User: The target is an epimerase from Paenibacillus. What site does this 70-residue minibinder occupy?

Target: MRTESVLDIFGKLLIENLRDQSIDYFDKLVQGEWKAPSLQSLQTELKTFNEDQLDILRRAFISSLDSGLHDFLFKLQEVNEDGIRIIINEQNLADLSDGLHGELFTEDGWLKRFSRYQNNEE

Starting binder: GKKKIIYALLKNEDDVLKYLESLASSEEEKIFVDLVKLAIILVKSSDLPVMRVEYENITVVIAKDEKYIQ

The predicted pose of the binder on its target:
């Protein structure tokens, strides 16, 4: 049974539907699996990269994606102070955390608990 | 002040978004509409039955079904 907390409901949905989906998209792009005509030239160009180059590219992509997620969550906290509120189960999302952006990368955070993809495999 | 509640059910979401986009002029109002779009995605992609997005006197209620509307 997954938890019913509003903070975790939101975090899990964000990770699964944005972070994991974007990484899945990138991995399929590198493998040439997309059929859309607009992607064919890019997939062909990616096939000229060796494994080390593709690894660097993937790590850069994930770093950029995670930076964007962090900044988006920071913006959600900021707009709450301007009176734009997201309410789930009668609870203001931004009030449940000292900073939504701080829920991502901690040891008990959303990335570690909900993502199929970890950024650092050291 | 005077409250305004807009109901976005999953079957009429496109109409609601079109309406909201036609009214949004300020930067804050455009951010508000973008968060409504996000809430719609989250309700569609989960077991969450309802979300609200509020700004000033306006509340948009996003719900899977009319039974979740109070």
């Amino acid at each position: 049974m997954r938890t019913e907390s509003v903070l975790d409901i939101f975090g899990k949905l964000l990770i699964e539907n944005l972070r994991d989906q974007s990484i899945d998209y990138f991995d399929k792009l590198v493998q040439g699996e997309w059929k859309a005509p607009s992607l064919q030239s890019l997939q062909t160009e990616l096939k000229t990269f060796n494994e080390d180059q593709l690894d660097i590219l993937r790590r850069a992509f994930i770093s950029s994606l995670d930076s964007g997620l962090h900044d988006f969550l920071f913006k959600l906290q900021e707009v709450n102070e301007d009176g734009i509120r997201i309410i789930i189960n009668e609870q203001n999302l931004a009030d449940l955390s000292d900073g939504l952006h701080g829920e991502l990368f901690t040891e008990d955070g959303w990335l570690k608990r909900f993502s199929r993809y970890q950024n650092n495999e050291e | 002040g005077k409250k305004k509640i807009i109901y976005a059910l999953l079957k009429n979401e496109d109409d609601v978004l079109k309406y909201l986009e036609s009214l949004a002029s300020s930067e804050e109002e455009k951010i508000f509409v973008d968060l409504v779009k996000l809430a719609i995605i989250l309700v569609k992609s989960s077991d969450l039955p309802v979300m609200r997005v509020e700004y000033e006197n306006i509340t948009v209620v996003i719900a899977k079904d009319e039974k979740y509307i109070q």

Advisor: It covers a largely hydrophobic patch formed by target helices and an exposed strand. The binder's second helix lies against the patch, and its second strand pairs with the target's. All structures and outcomes here are computational predictions, not measurements. Each mutant is made from, and compared with, the best design so far, called the template.

User: What does Leu42→Tyr/Ser46→Asn do to the binder?

Advisor: It is predicted to impair binding. In the template, helical Leu42 rests against target Phe10 and Leu13, and loop residue Ser46 also meets Leu13. The mutant cannot be placed reliably. Tyrosine may be too bulky here, but neither swap is tested alone.

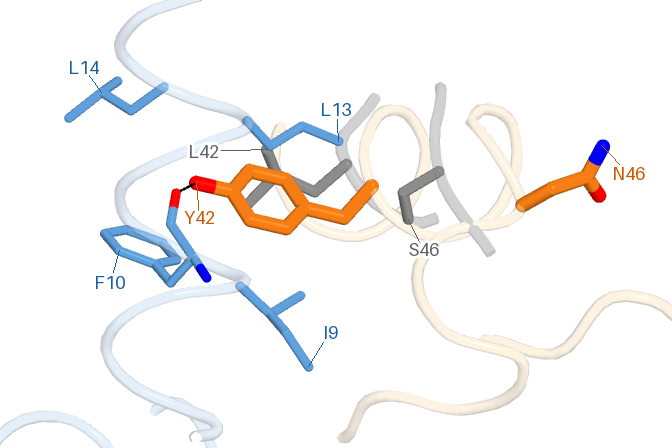
Leu42→Tyr/Ser46→Asn, with old side chains gray, new ones orange, and target Ile9, Phe10, Leu13 and Leu14 blue. Here and below, any dashes link polar atoms that lie close in one sampled model; the text follows the consensus of the predictions, so the two can differ.

User: And Glu54→Asp/Glu56→Leu?

Advisor: Predicted binding is essentially unchanged, so the template stays. On the binder's strand, the shorter Asp54 keeps the backbone hydrogen bond to target Arg85 but loses contact with Ile87. Loop position 56 only grazes target Gly83 either way, while binder Glu28 gains contact with target Asp82.

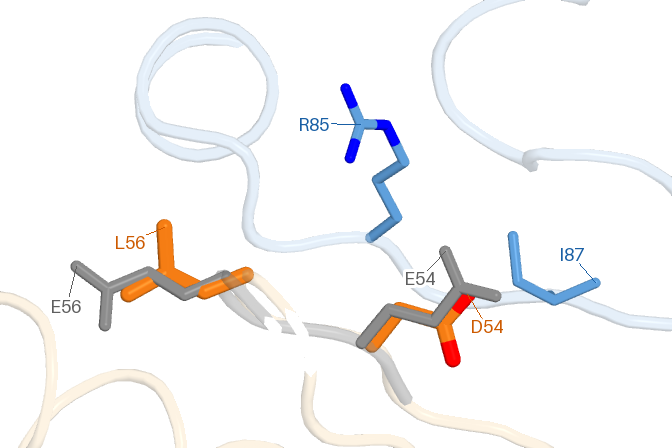
Glu54→Asp/Glu56→Leu with target Arg85 and Ile87.

User: What about Ser46→His?

Advisor: It is predicted to be tolerated, without benefit, and is not kept. Histidine touches target Leu13 as serine does, so the ring seems to add little.

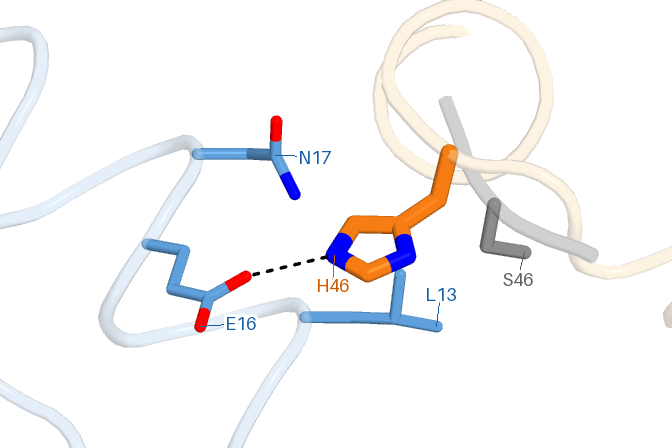
Ser46→His near target Leu13, Glu16 and Asn17.

User: How does Leu35→Pro/Leu42→Phe fare?

Advisor: This mutant is predicted to bind far worse. Binder Leu35 normally nestles against target Leu76 and Ile86, and Leu42 against target Phe10 and Leu13; now no dependable arrangement emerges. Proline lacks the amide hydrogen a helix needs and plausibly distorts it, though phenylalanine may contribute.

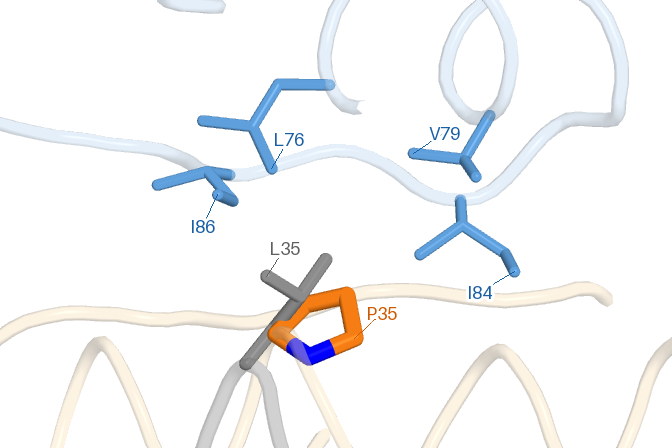
Leu35→Pro with target Leu76, Val79, Ile84 and Ile86.

User: Glu54→Trp/Tyr55→Met?

Advisor: The pair is expected to reduce affinity sharply. In the template's strand, Glu54 meets target Arg85 and Ile87, and Tyr55 covers target Ile84. Replacing both may disturb strand pairing, but the mutant's placement is too uncertain to tell.

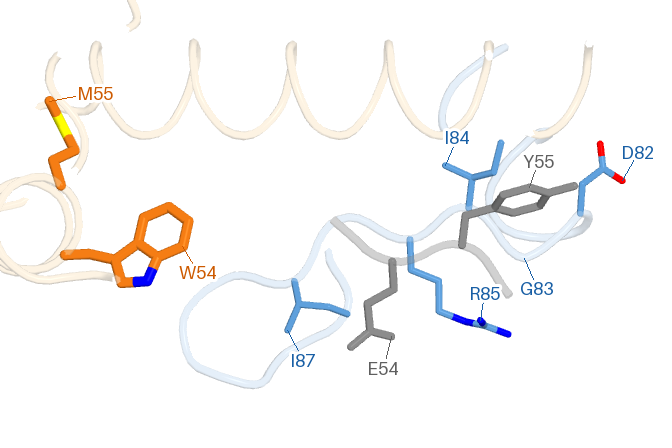
Glu54→Trp/Tyr55→Met laid onto the template's pose, with target Asp82, Gly83, Ile84, Arg85 and Ile87.

User: What happens with Leu42→Tyr/Arg52→Tyr?

Advisor: Predicted binding is reduced, with no trustworthy model of the complex. Binder Arg52 ordinarily pairs its backbone with target Ile87 and forms a salt bridge to Glu90. Tyrosine cannot supply that charge, although Tyr42, shared with an earlier impaired mutant, could also be responsible.

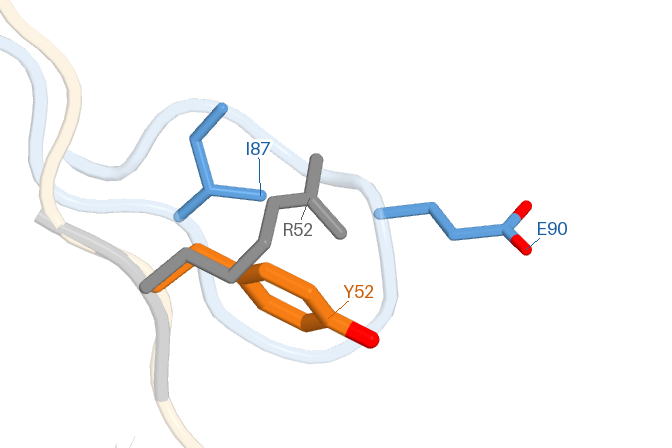
Arg52→Tyr beside target Ile87 and Glu90.

User: And Leu35→Ile/Leu38→Phe?

Advisor: This is predicted to improve binding and becomes the template. On the binder's helix, Ile35 retains the contacts with target Leu76 and Ile86. Where Leu38 meets only target Phe72, Phe38 also reaches target Phe10 and Leu14. Wider hydrophobic coverage may help, but so may isoleucine's shape; neither swap is isolated.

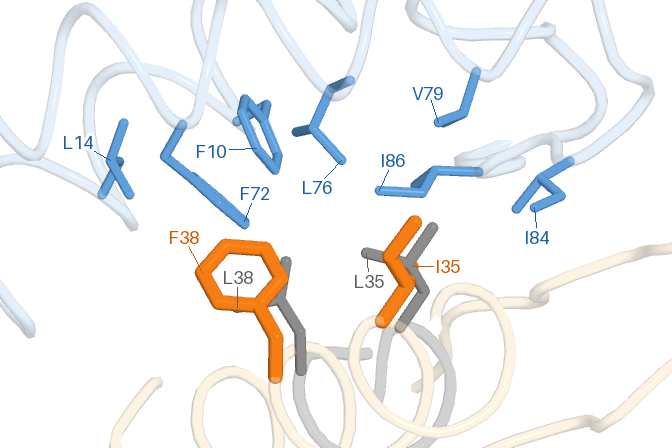
Leu35→Ile/Leu38→Phe among target Phe10, Leu14, Phe72, Leu76 and Ile86.

User: What does Phe38→Tyr/Glu54→Asp do?

Advisor: It is expected to reduce affinity. Binder Tyr38 keeps target Phe72 but loses Phe10 and Leu14, and Asp54 again loses target Ile87, although binder Met51 gains target Ile86. Since Asp54 appears tolerated in another pair, a hydroxyl in greasy surroundings is the likelier cause.

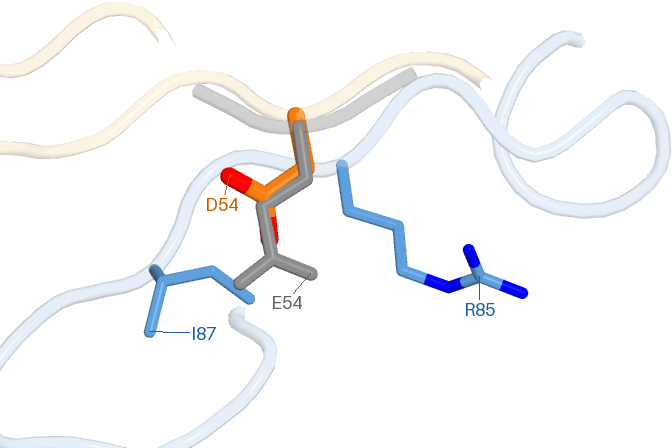
Glu54→Asp beside target Arg85 and Ile87.

User: How about Val53→Gln?

Advisor: The swap is predicted to be severely damaging. Val53, on the binder's strand, only brushes target Arg85; glutamine brushes Ile86 too, and binder Met51 gains contact with that isoleucine. These contacts do not explain the loss. Perhaps the strand needs a compact, nonpolar residue here.

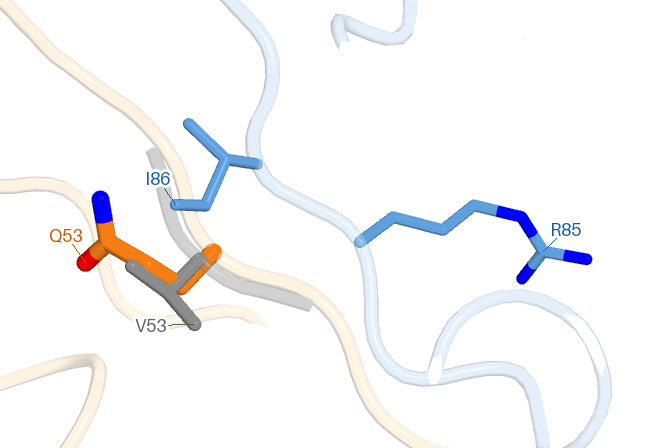
Val53→Gln with target Arg85 and Ile86.

User: Arg52→His/Val53→Leu?

Advisor: This mutant is predicted to bind worse. Binder His52 preserves the backbone bond and packing with target Ile87, but not the salt bridge to Glu90. Binder Leu53 and Met51 both gain target Ile86, apparently too little to offset the lost charge or extra bulk.

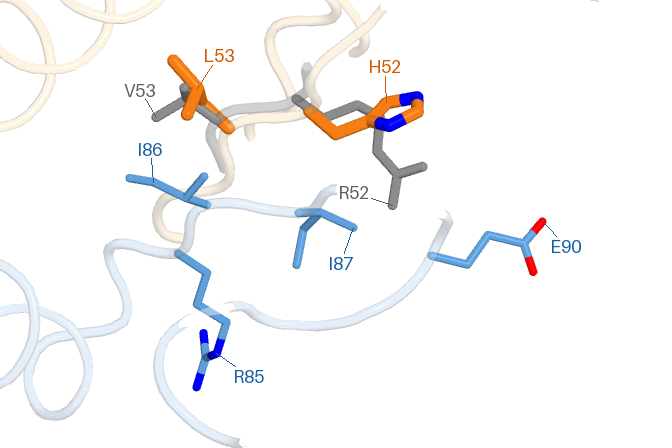
Arg52→His/Val53→Leu with target Arg85, Ile86, Ile87 and Glu90.

User: What comes of Ile31→Thr/Ile35→Phe?

Advisor: Together they are predicted to impair binding. In the binder's helix, Thr31 keeps target Ile84 but gives up Val79. Phe35 adds target Phe72 and Val79 to Leu76 and Ile86, and binder Phe38 also reaches Ile86. Threonine's polarity or crowding by the new ring may outweigh the added contacts.

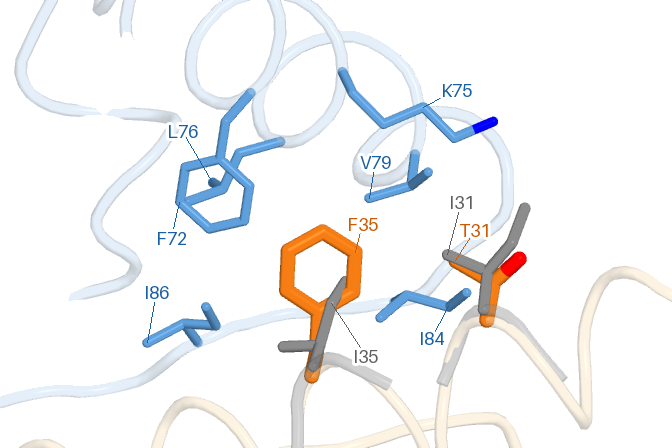
Ile31→Thr/Ile35→Phe among target Phe72, Leu76, Val79, Ile84 and Ile86.

User: And Glu28→Leu?

Advisor: It is expected to enhance affinity and is carried forward. Glu28, on the binder's helix, puts a negative charge near target Asp82, whereas neutral leucine settles against that residue. Relief of repulsion is the likely explanation, perhaps helped by the new packing.

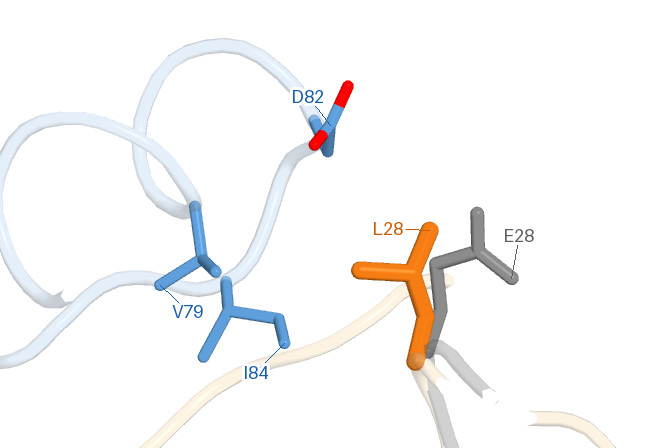
Glu28→Leu near target Val79, Asp82 and Ile84.

User: What about Val53→Trp?

Advisor: Predicted binding is greatly reduced. The binder's valine only skims target Ile84 and Arg85, yet with tryptophan no convincing complex forms in the model. Alongside the glutamine and leucine mutants, this suggests that valine's small, β-branched shape supports the strand.

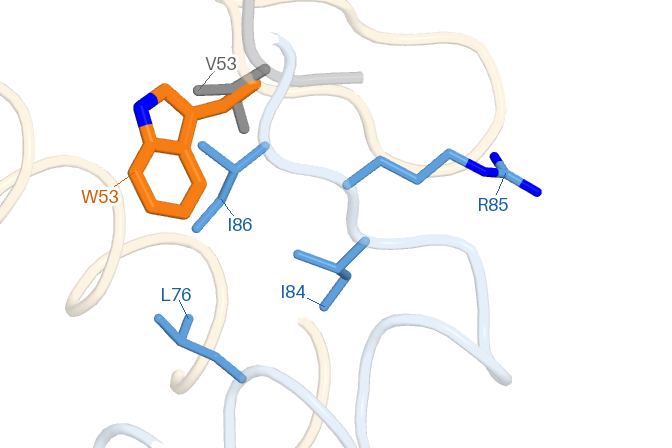
Val53→Trp with target Leu76, Ile84, Arg85 and Ile86.

User: How does Leu42→Ala/Glu54→Leu fare?

Advisor: It is predicted to bind much worse, and the binder sits differently. Position 42 loses target Phe10 and Leu13, position 54 loses target Arg85 and Ile87, and neither finds a consistent new partner. Weakening helix and strand anchors together may explain the shift.

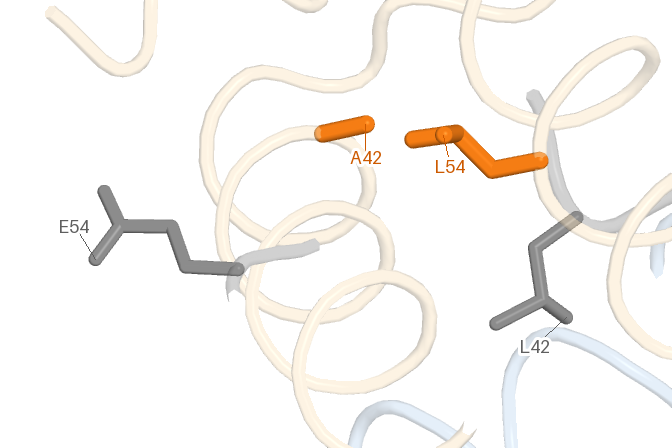
Leu42→Ala/Glu54→Leu, with the old binder laid onto the new pose and no target residue close enough to draw.

User: Phe32→Leu/Ser46→Asn?

Advisor: The pair is predicted to be damaging. Helical Leu32 still touches target Ile84, but its neighbor Ile31 no longer does, and loop residue Asn46 loses target Leu13. Thinner packing at either spot could account for it.

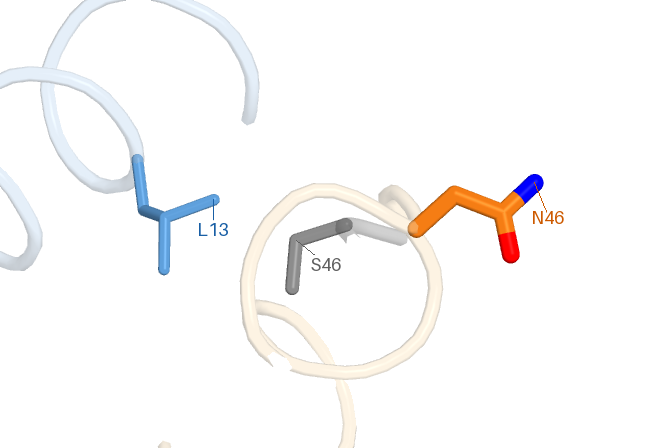
Ser46→Asn with target Leu13.

User: What does Lys2→Glu/Ser45→Ala do?

Advisor: Predicted binding is about the same, and the template stays. Binder position 2 has no lasting target contact with either charge. In the loop, Ala45 lies against target Asn17 as serine does, suggesting the hydroxyl is dispensable.

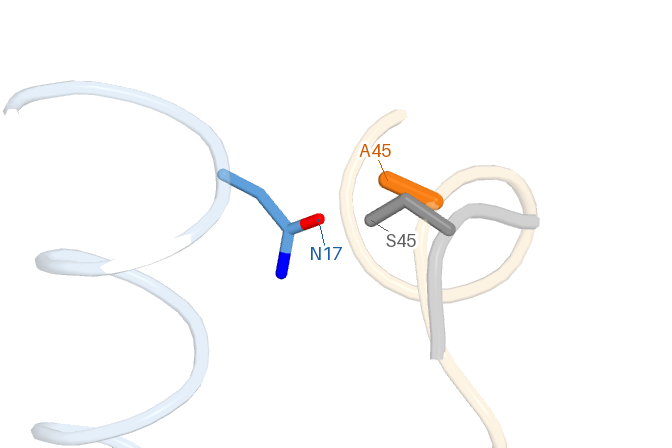
Ser45→Ala beside target Asn17.

User: And Phe38→Leu/Leu48→Ala?

Advisor: This is predicted to be advantageous, and both swaps are kept. Leu38 retains target Phe72 but loses Phe10 and Leu14, while loop residue Ala48 still meets target Leu13. Binder Leu28, Ile35 and Leu42 gain target Ile84, Phe72 and Leu14 respectively, and Ser46 loses target Leu13. Smaller side chains may let the helix settle differently, though neither swap can be credited alone.

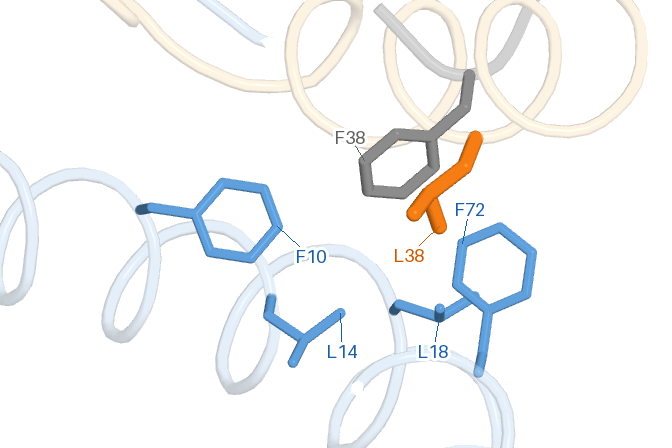
Phe38→Leu among target Phe10, Leu14, Leu18 and Phe72.

User: Which design is best overall?

Advisor: The one carrying Glu28→Leu/Leu35→Ile/Leu48→Ala, with position 38 back to leucine. It is predicted to bind far better than the start, and its interface is modelled with confidence.

Its sequence: GKKKIIYALLKNEDDVLKYLESLASSELEKIFVDIVKLAIILVKSSDAPVMRVEYENITVVIAKDEKYIQ

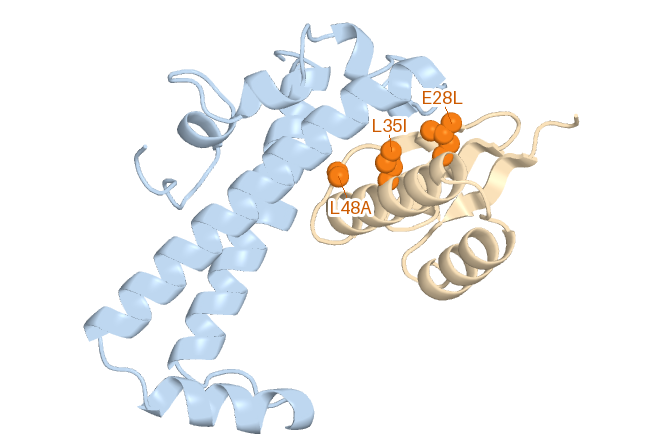
The final complex, with the target pale blue, the binder pale orange and side chains differing from the start as orange spheres.

User: What does this target want from a binder?

Advisor: The predictions favor a hydrophobic helix face beside a paired strand. Binder Leu28, Ile31 and Phe32 gather around target Ile84, with position 28 uncharged beside target Asp82. Binder Ile35, Leu38 and Leu42 supply medium-sized aliphatic side chains for target Phe10, Leu13, Leu14, Phe72, Leu76 and Ile86; phenylalanine also fits at 38. Small loop residues at 45, 46 and 48 suffice beside target Leu13 and Asn17.

On the binder's strand, Arg52 and Glu54 make backbone hydrogen bonds to target Ile87 and Arg85, with the arginine's positive charge facing target Glu90. Binder Met51 and Tyr55 add packing on either side, and position 53 is best left as valine.

The predictions argue against glutamate at 28 and glutamine or tryptophan at 53. Less certainly, because the swaps come in pairs, they disfavor proline in the helix, polar groups at 31 or 38, aromatics or alanine at 42, asparagine at 46, and losing the charge at 52 or 54.